Substitutions in a minibinder against the putative HNH nuclease YajD

The target was the putative HNH nuclease YajD from Clostridium.

Target sequence: MKYKGCPRCKRKMPLEVKGQCEDCKRNKYKYLKTLPSVKRDRVQKVYNNPQWARIRLEAIKRANGLCEVCKAQGRLKAGNEVHHIIKVANGNNHTHYDLDNLIYVCTKCHRIIEAMSLN

Starting binder sequence: QQSPLSLKILRRLLRYFKKILRRLRRNGGSRKKIRIAQEWIDELSAAIRQYGGSDDDDDDDDDDDDDD

Folding the sequences together gives this model.
């Protein structure tokens, strides 16, 4: 039976699981729970909106599949995740789906940004 | 052949990492994280200068803090 690693924790999980394993999804959802309930609902609606799926793909296309932080630093490395510069929790419709507020990043850059942002 | 990031994106990233660095210093963040944040700020500033932009952006202050 084939398995894949969780992109965050590397724990084995079935191939049919999309994205992160359940434990890592729970940790990300734990961050959302630290927001006031109104902000949490608003953030979830942004990610569930079909417009997000479309603009996310546009950000990857703009980046030509490369990490844009590495590119700004003169390096070439494949990207992995689309990140909001102004976080969804702190933004509005002008920033949620603004291509210029999205950046495609590799796993390393994403982890560094997350670590610096959350402590 | 190379398509640099737009100056708008570079300036947003620079502002973002400056806010991160300020918070790390104020809250006693690790020296490693402070060093990484400073390096990224320096590299972003250099990239902005390379494309003719100002790296000393007159952005808004830290968030208008109207959270409860």
């Amino acid at each position: 039976m084939k398995y894949k690693g969780c992109p965050r924790c590397k724990r084995k999980m079935p191939l049919e699981v999309k994205g992160q394993c359940e434990d890592c999804k729970r940790n990300k959802y734990k961050y959302l729970k630290t927001l006031p309930s109104v902000k949490r609902d608003r953030v979830q609606k942004v990610y569930n909106n079909p417009q997000w799926a479309r603009i996310r793909l546009e950000a990857i296309k703009r980046a030509n599949g490369l990490c844009e932080v590495c590119k700004a630093q003169g390096r070439l490395k494949a990207g992995n995740e689309v990140h909001h510069i102004i976080k969804v929790a702190n933004g509005n419709n002008h920033t949620h789906y603004d291509l210029d507020n999205l950046i495609y990043v590799c796993t390393k850059c994403h982890r560094i940004i997350e670590a610096m942002s959350l402590n | 052949q190379q398509s640099p990031l737009s100056l708008k994106i570079l300036r947003r990233l620079l502002r973002y990492f400056k806010k991160i660095l300020r918070r790390l210093r104020r809250n006693g963040g690790s020296r490693k994280k402070i060093r990484i944040a400073q390096e990224w700020i320096d590299e972003l500033s250099a990239a902005i200068r390379q494309y003719g932009g100002s790296d000393d952006d007159d952005d808004d202050d830290d968030d208008d803090d109207d959270d409860d």

All structures and binding effects described here were inferred by computation, and none was observed in an experiment.

According to the structural model, p.Ala47Glu increased binding to the target. Ala47, in the binder's second helix, only grazed target Ala72, and the glutamate did the same. Elsewhere, binder Arg12 lost its salt bridge to target Asp98, so the contacts did not explain the gain. This mutant became the parent, the design on which further substitutions were made and against which they were judged.

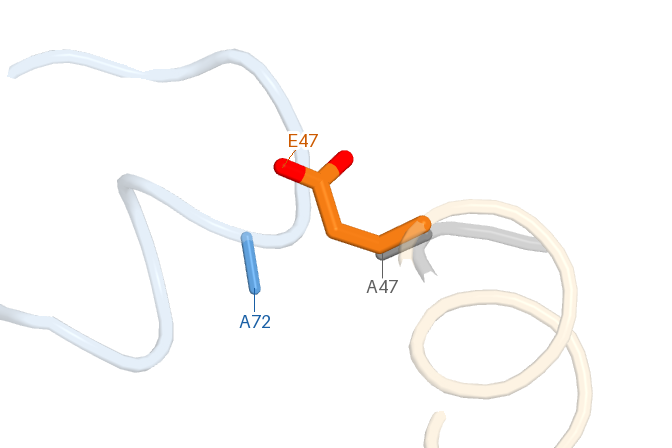
The substitution p.Ala47Glu is shown beside target Ala72, with the old side chain in gray, the new one in orange and target residues in blue. Dashes in these pictures mark polar contacts in a single prediction; a bond that most other predictions lack is treated as absent in the text.

In the model, p.Pro4Leu together with p.Ile36Met appeared to leave the binder worse at binding the target. Pro4, in the binder's N-terminal loop, had lightly touched target Lys71, while Ile36 in the second helix had brushed target Ile112 and Met116. The mutant could not be placed reliably on the target, and the loss could not be assigned to either substitution. Both were dropped.

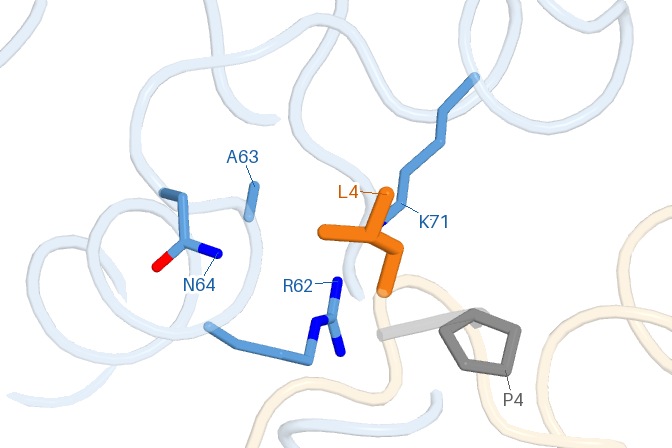
The substitution p.Pro4Leu is shown near target Arg62, Ala63, Asn64 and Lys71, with the mutant laid onto the parent's pose.

With p.Pro4Leu alone, the binder's affinity was predicted to fall. Leucine packed against target Lys71 more fully than proline had, but the added contact brought no benefit. Proline restricts the backbone, and that stiffness may have been worth more to the loop. Pro4 was kept.

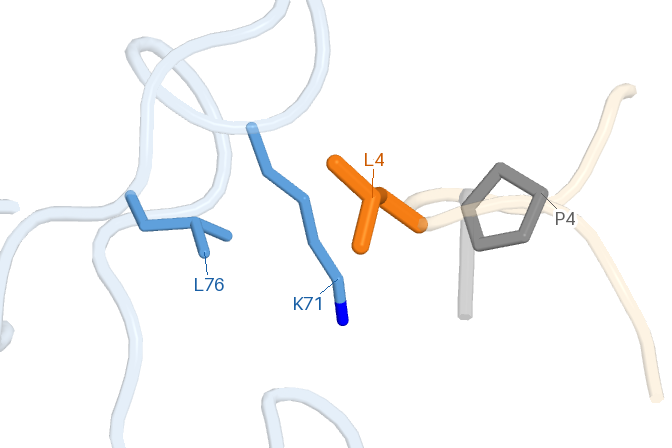
The substitution p.Pro4Leu is shown near target Lys71 and Leu76, with the parent laid onto the mutant's pose.

Relative to the parent, p.Ser3Gln with p.Tyr16Met made the computed interaction weaker. In the binder's loop, Gln3 formed a backbone hydrogen bond with target Lys71, which Ser3 had only skimmed. In the first helix, Tyr16 had hydrogen-bonded to target His83 and Ser117 and packed against Ile85 and Ile113, whereas methionine kept only the Ile85 contact. Binder Arg12 regained its salt bridge to target Asp98 and packed against Asp100. Losing the tyrosine's ring and hydroxyl was a plausible cause, though the substitutions were not separated, and neither was retained.

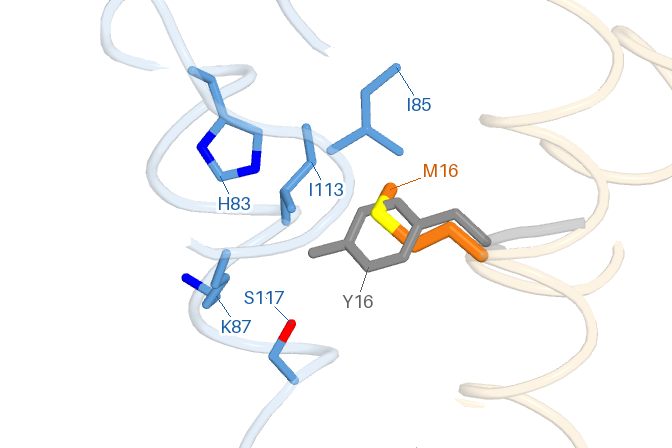
The substitution p.Tyr16Met is shown with target His83, Ile85, Lys87, Ile113 and Ser117.

Upon p.Lys8Gln and p.Glu47Ile, the complex was predicted to form less readily. Lys8, in the binder's first helix, had packed against target Asp100 and formed a salt bridge with it, which neutral glutamine cannot do. Isoleucine replaced a charged residue at the edge of target Ala72. No dependable binding arrangement emerged, and either change could have been responsible, so the parent stood.

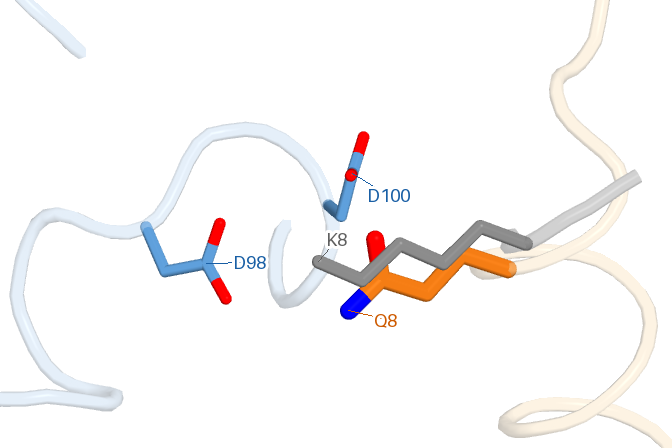
The substitution p.Lys8Gln is shown with target Asp98 and Asp100.

According to the model, p.Leu5Met increased binding. Leu5 in the binder's loop had packed against target Glu68, and methionine did likewise. Its longer, unbranched side chain may have fitted that surface more easily, but no new contact accounted for the improvement. The mutant, carrying Met5 and Glu47, became the parent.

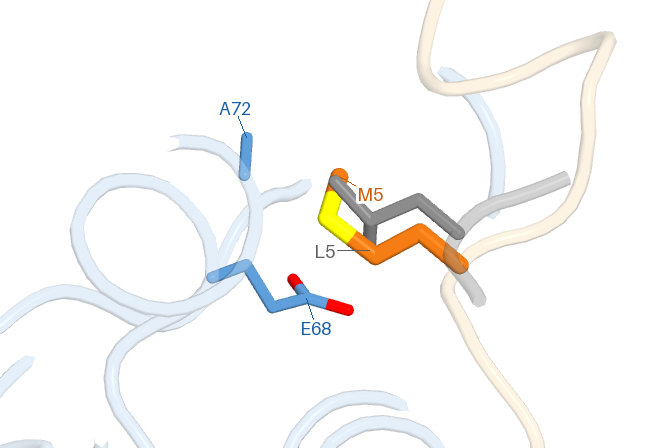
The substitution p.Leu5Met is shown with target Glu68 and Ala72.

In the model, p.Lys8Leu appeared to leave the binder much worse at binding. Leucine still packed against target Asp100, but the salt bridge was gone. This single change suggested that the lysine's positive charge mattered, since a hydrocarbon side chain can cover a carboxylate without compensating its charge. Lys8 stayed.

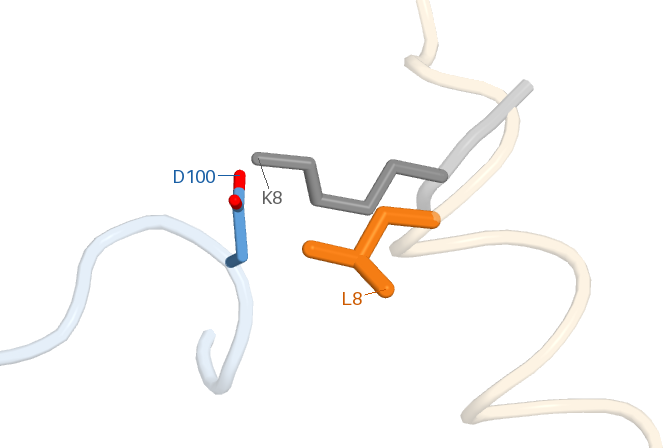
The substitution p.Lys8Leu is shown with target Asp100.

Should the binder carry p.Arg23Leu, its affinity was expected to fall sharply. Arg23, in the first helix, had hydrogen-bonded to the backbone of target Ser117. Leucine is shorter and has no side-chain donor, which may explain why the mutant found no convincing position on the target. It was discarded.

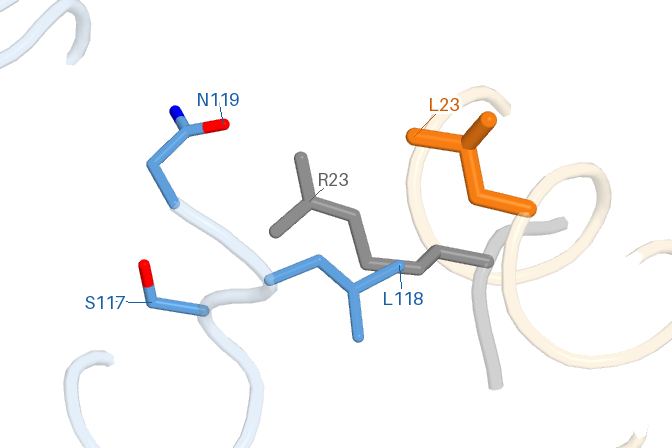
The substitution p.Arg23Leu is shown with target Ser117, Leu118 and Asn119.

Relative to the parent, p.Leu13Ile with p.Leu24Glu made the predicted interaction far weaker. Both lay in the binder's first helix, where Leu13 had packed against target Ile103, and Leu24 against target Met116 and Asn119. The mutant's placement was uncertain. Putting a charge beside a methionine was chemically more drastic than exchanging leucine for its isomer, but this pair alone could not establish the cause. Neither was carried forward.

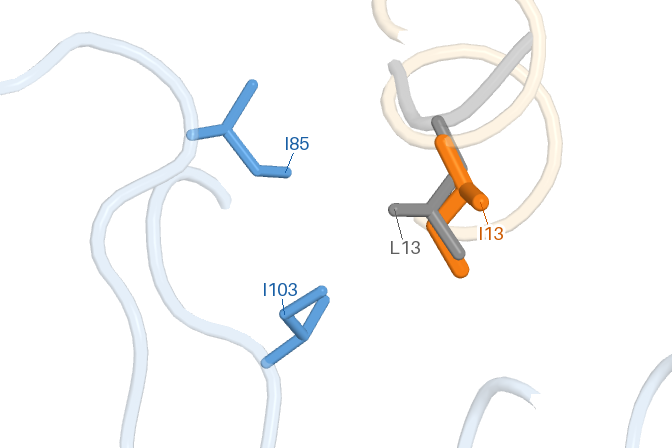
The substitution p.Leu13Ile is shown near target Ile85 and Ile103, with the mutant laid onto the parent's pose.

Upon p.Glu43Ile, the modelled complex formed much less readily. Glu43, in the binder's second helix, had both packed against and hydrogen-bonded to target Gln73. With isoleucine, the model gave no trustworthy arrangement. A branched, nonpolar side chain may have been a poor neighbour for the glutamine's amide. The parent was unchanged.

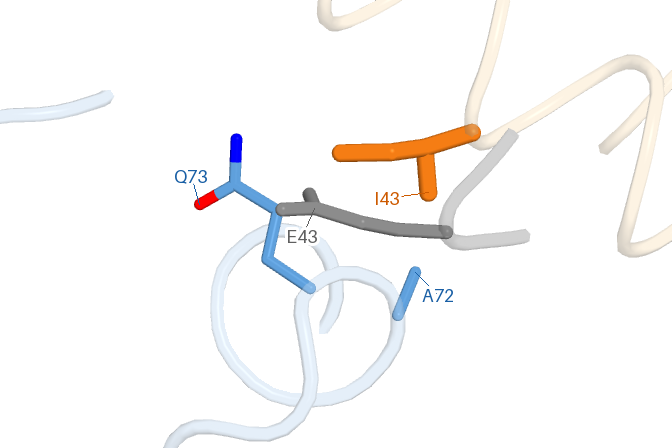
The substitution p.Glu43Ile is shown with target Ala72 and Gln73.

According to the model, p.Glu43Ser with p.Glu47Asn increased binding. Binder Ser43 gave up the hydrogen bond to target Gln73 and only brushed that residue and Ala72. Binder Asn47 hydrogen-bonded to the backbone of target Ala72, where glutamate had made slight contact. An amide can donate a hydrogen bond to a backbone carbonyl, which a carboxylate cannot. Neither substitution could be credited alone, but the bond to Gln73 was evidently dispensable in this setting. Both entered the new parent.

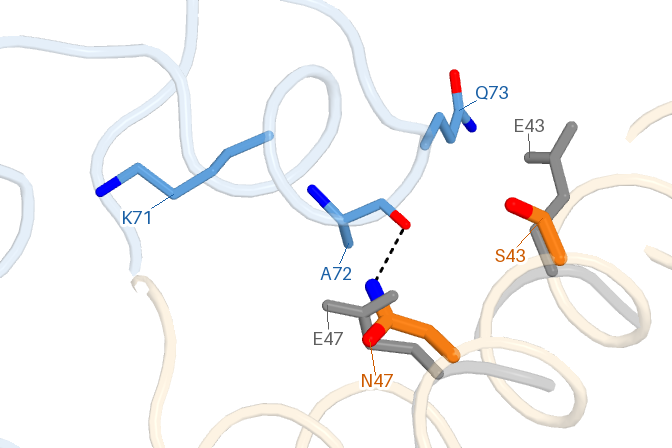
The substitutions p.Glu43Ser and p.Glu47Asn are shown with target Lys71, Ala72 and Gln73.

In the model, p.Trp40Met appeared to make the binder a far poorer partner. From the second helix, Trp40 had spanned a hydrophobic patch of target Val69, Cys109, Ile112, Ile113 and Met116. Methionine reached only Val69 and Gln73. Binder Phe17 picked up target Met116, but binder Tyr16, Leu24 and Lys33 all lost packing. The broad indole ring probably both covered the patch and helped seat the helices, and it was retained.

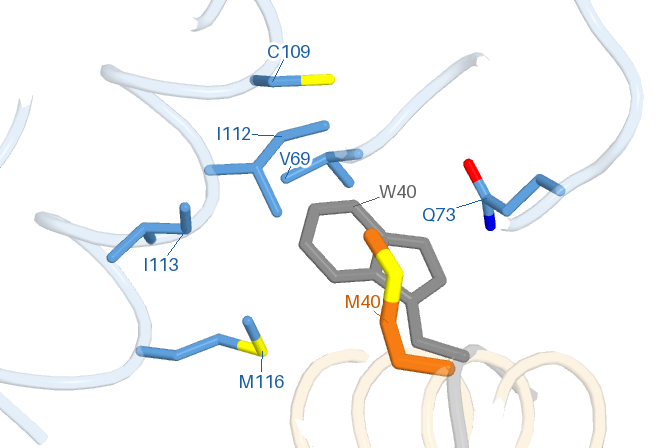
The substitution p.Trp40Met is shown with target Val69, Gln73, Cys109, Ile112, Ile113 and Met116.

With p.Asn47Phe, the binder's predicted affinity fell steeply. Phenylalanine packed against target Ala72 but could not replace the hydrogen bond to its backbone. Binder Met5 also lost its packing on Ala72, while binder Ile9 gained contact with target Asp100. The position seemed to suit a polar side chain better than a bulky ring, and Asn47 remained.

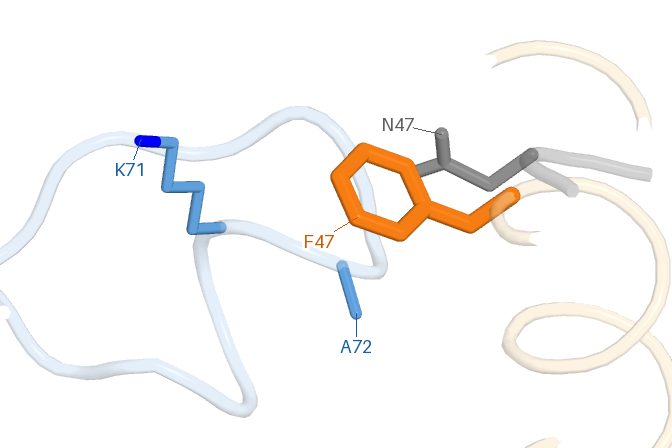
The substitution p.Asn47Phe is shown with target Lys71 and Ala72.

Relative to the parent, p.Tyr16Phe made the computed interaction much weaker. The ring still lay against target Ile85 and Ile113, but both the hydrogen bond and the packing with His83 disappeared. Target Met116 lost contact with binder Leu24 and Lys33 and gained it with Phe17. Because only a hydroxyl had been removed, that group appeared to be an important anchor. Tyr16 was kept.

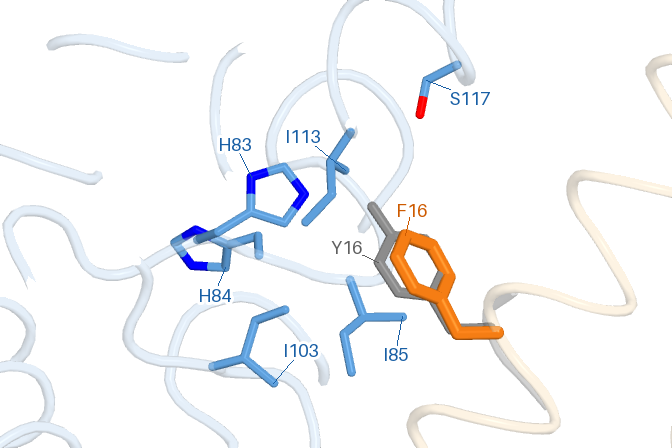
The substitution p.Tyr16Phe is shown with target His83, His84, Ile85, Ile103, Ile113 and Ser117.

Upon p.Tyr16His, the complex was predicted to form far less readily. Histidine packed only against target Ile85, losing His83 and Ile113, and binder Phe17 again took over from Leu24 at target Met116. Although histidine is aromatic and can hydrogen-bond, it was probably too short to stand in for tyrosine. The mutant was set aside.

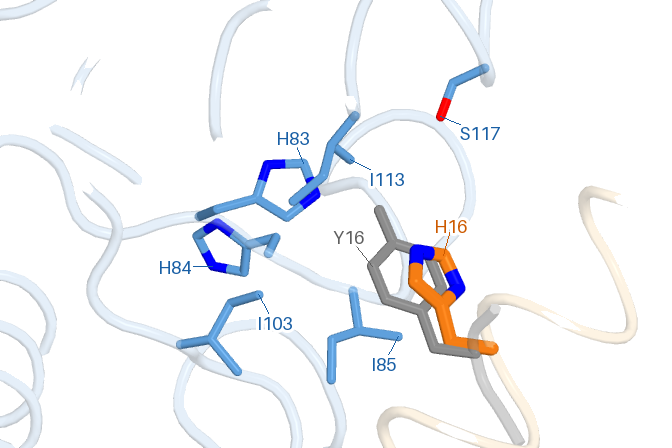
The substitution p.Tyr16His is shown with target His83, His84, Ile85, Ile103, Ile113 and Ser117.

According to the model, p.Tyr16Phe with p.Trp40His greatly decreased binding. Binder Phe16 again lacked the link to target His83, and binder His40 left the hydrophobic patch, touching only Gln73. Binder Ile9, Leu13 and Phe17 gained packing while Leu24 and Lys33 lost some. Since p.Tyr16Phe had already been very damaging alone, the histidine's share was unclear. Neither was adopted.

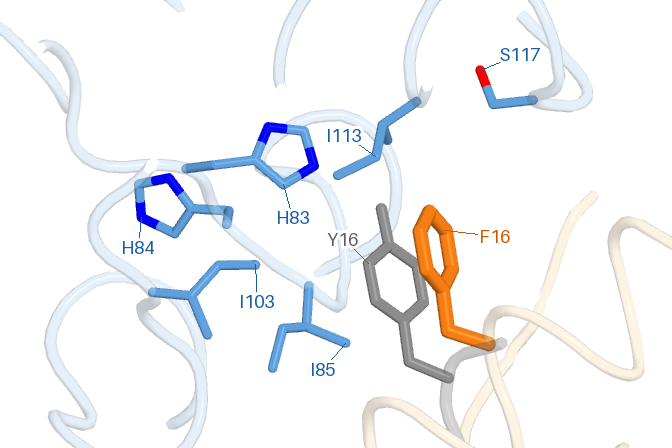
The substitution p.Tyr16Phe, from the mutant also carrying p.Trp40His, is shown with target His83, His84, Ile85, Ile103, Ile113 and Ser117.

In the model, p.Leu44Ile appeared to leave the binder better at binding. Leu44, in the second helix, had scarcely reached target Ala72, whereas isoleucine packed against it. Binder Phe17 also gained packing with target Val69 and Met116, and binder Ser43 with target Gln73. Moving the branch nearer the backbone may have let the surfaces settle more closely. This mutant became the parent.

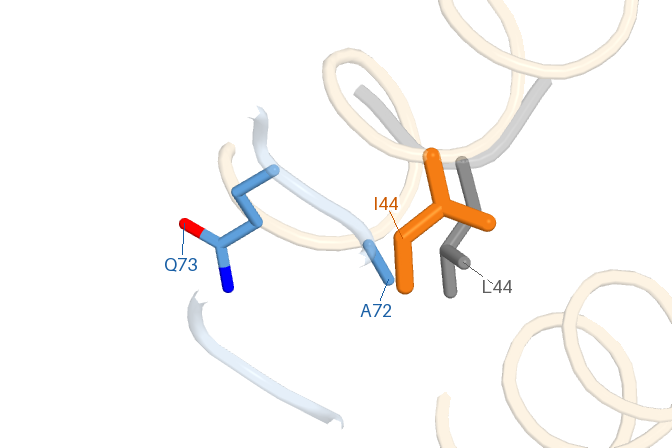
The substitution p.Leu44Ile is shown with target Ala72 and Gln73.

Should the binder carry p.Leu13Ile alone, its affinity was expected to hold about steady. Isoleucine kept the contact with target Ile103 and added Glu68. Binder Tyr16 gained target Ile103, while binder Trp40 lost target Ile113. This tolerance pointed to p.Leu24Glu as the likelier cause of the earlier paired loss, although the parent had since changed. Leu13 stayed.

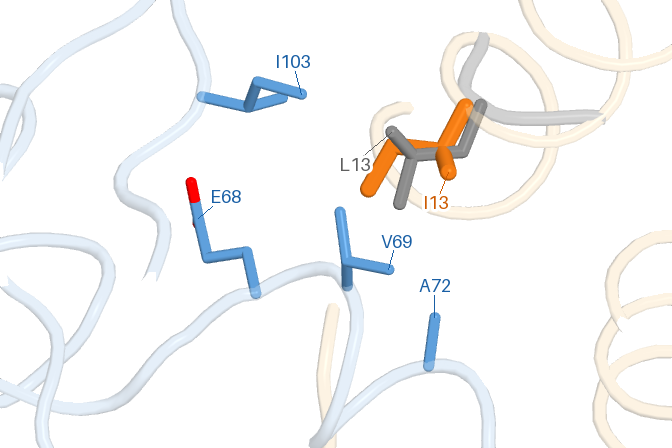
The substitution p.Leu13Ile is shown with target Glu68, Val69, Ala72 and Ile103.

The best design carried p.Leu5Met, p.Glu43Ser, p.Leu44Ile and p.Ala47Asn, the last by way of glutamate. It was predicted to bind far better than the starting binder, with a confidently modelled interface.

Final binder sequence: QQSPMSLKILRRLLRYFKKILRRLRRNGGSRKKIRIAQEWIDSISANIRQYGGSDDDDDDDDDDDDDD

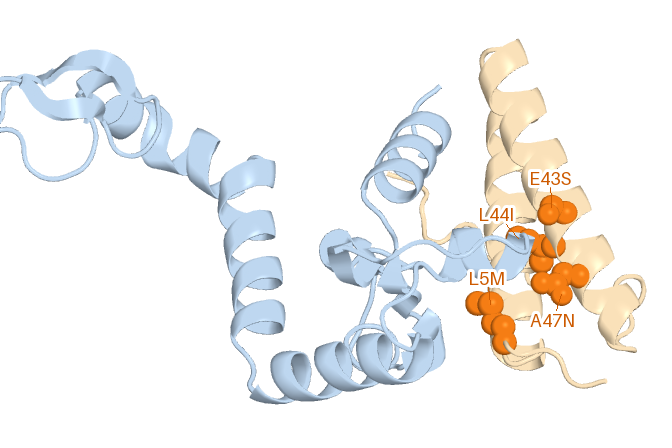
The whole final complex is shown with the target in pale blue, the binder in pale orange and the side chains that differ from the start as orange spheres.

The predictions favored a binder that covered the target's hydrophobic surface and met the polar groups around it. Binder Trp40 supplied a broad ring for target Val69, Cys109, Ile112, Ile113 and Met116, supported by nonpolar Phe17, Ile20 and Leu24. Binder Tyr16 needed both its reach and its hydroxyl for target His83, and position 8 favored a positive charge opposite target Asp100. Arg23 also appeared worth keeping, although its hydrogen bond was not among the final contacts. Around target Glu68 to Gln73, the preferred binder residues were methionine at 5, isoleucine at 44, and the small polar pair of serine at 43 and asparagine at 47. Position 13 accepted either leucine or isoleucine.

The predictions argued against shrinking the binder's aromatic anchors at 16 and 40, exchanging Pro4 for leucine, placing bulky nonpolar side chains at 8, 23, 43 or 47, and probably putting a negative charge at 24. Added packing did not make up for the loss of a well-placed hydrogen bond.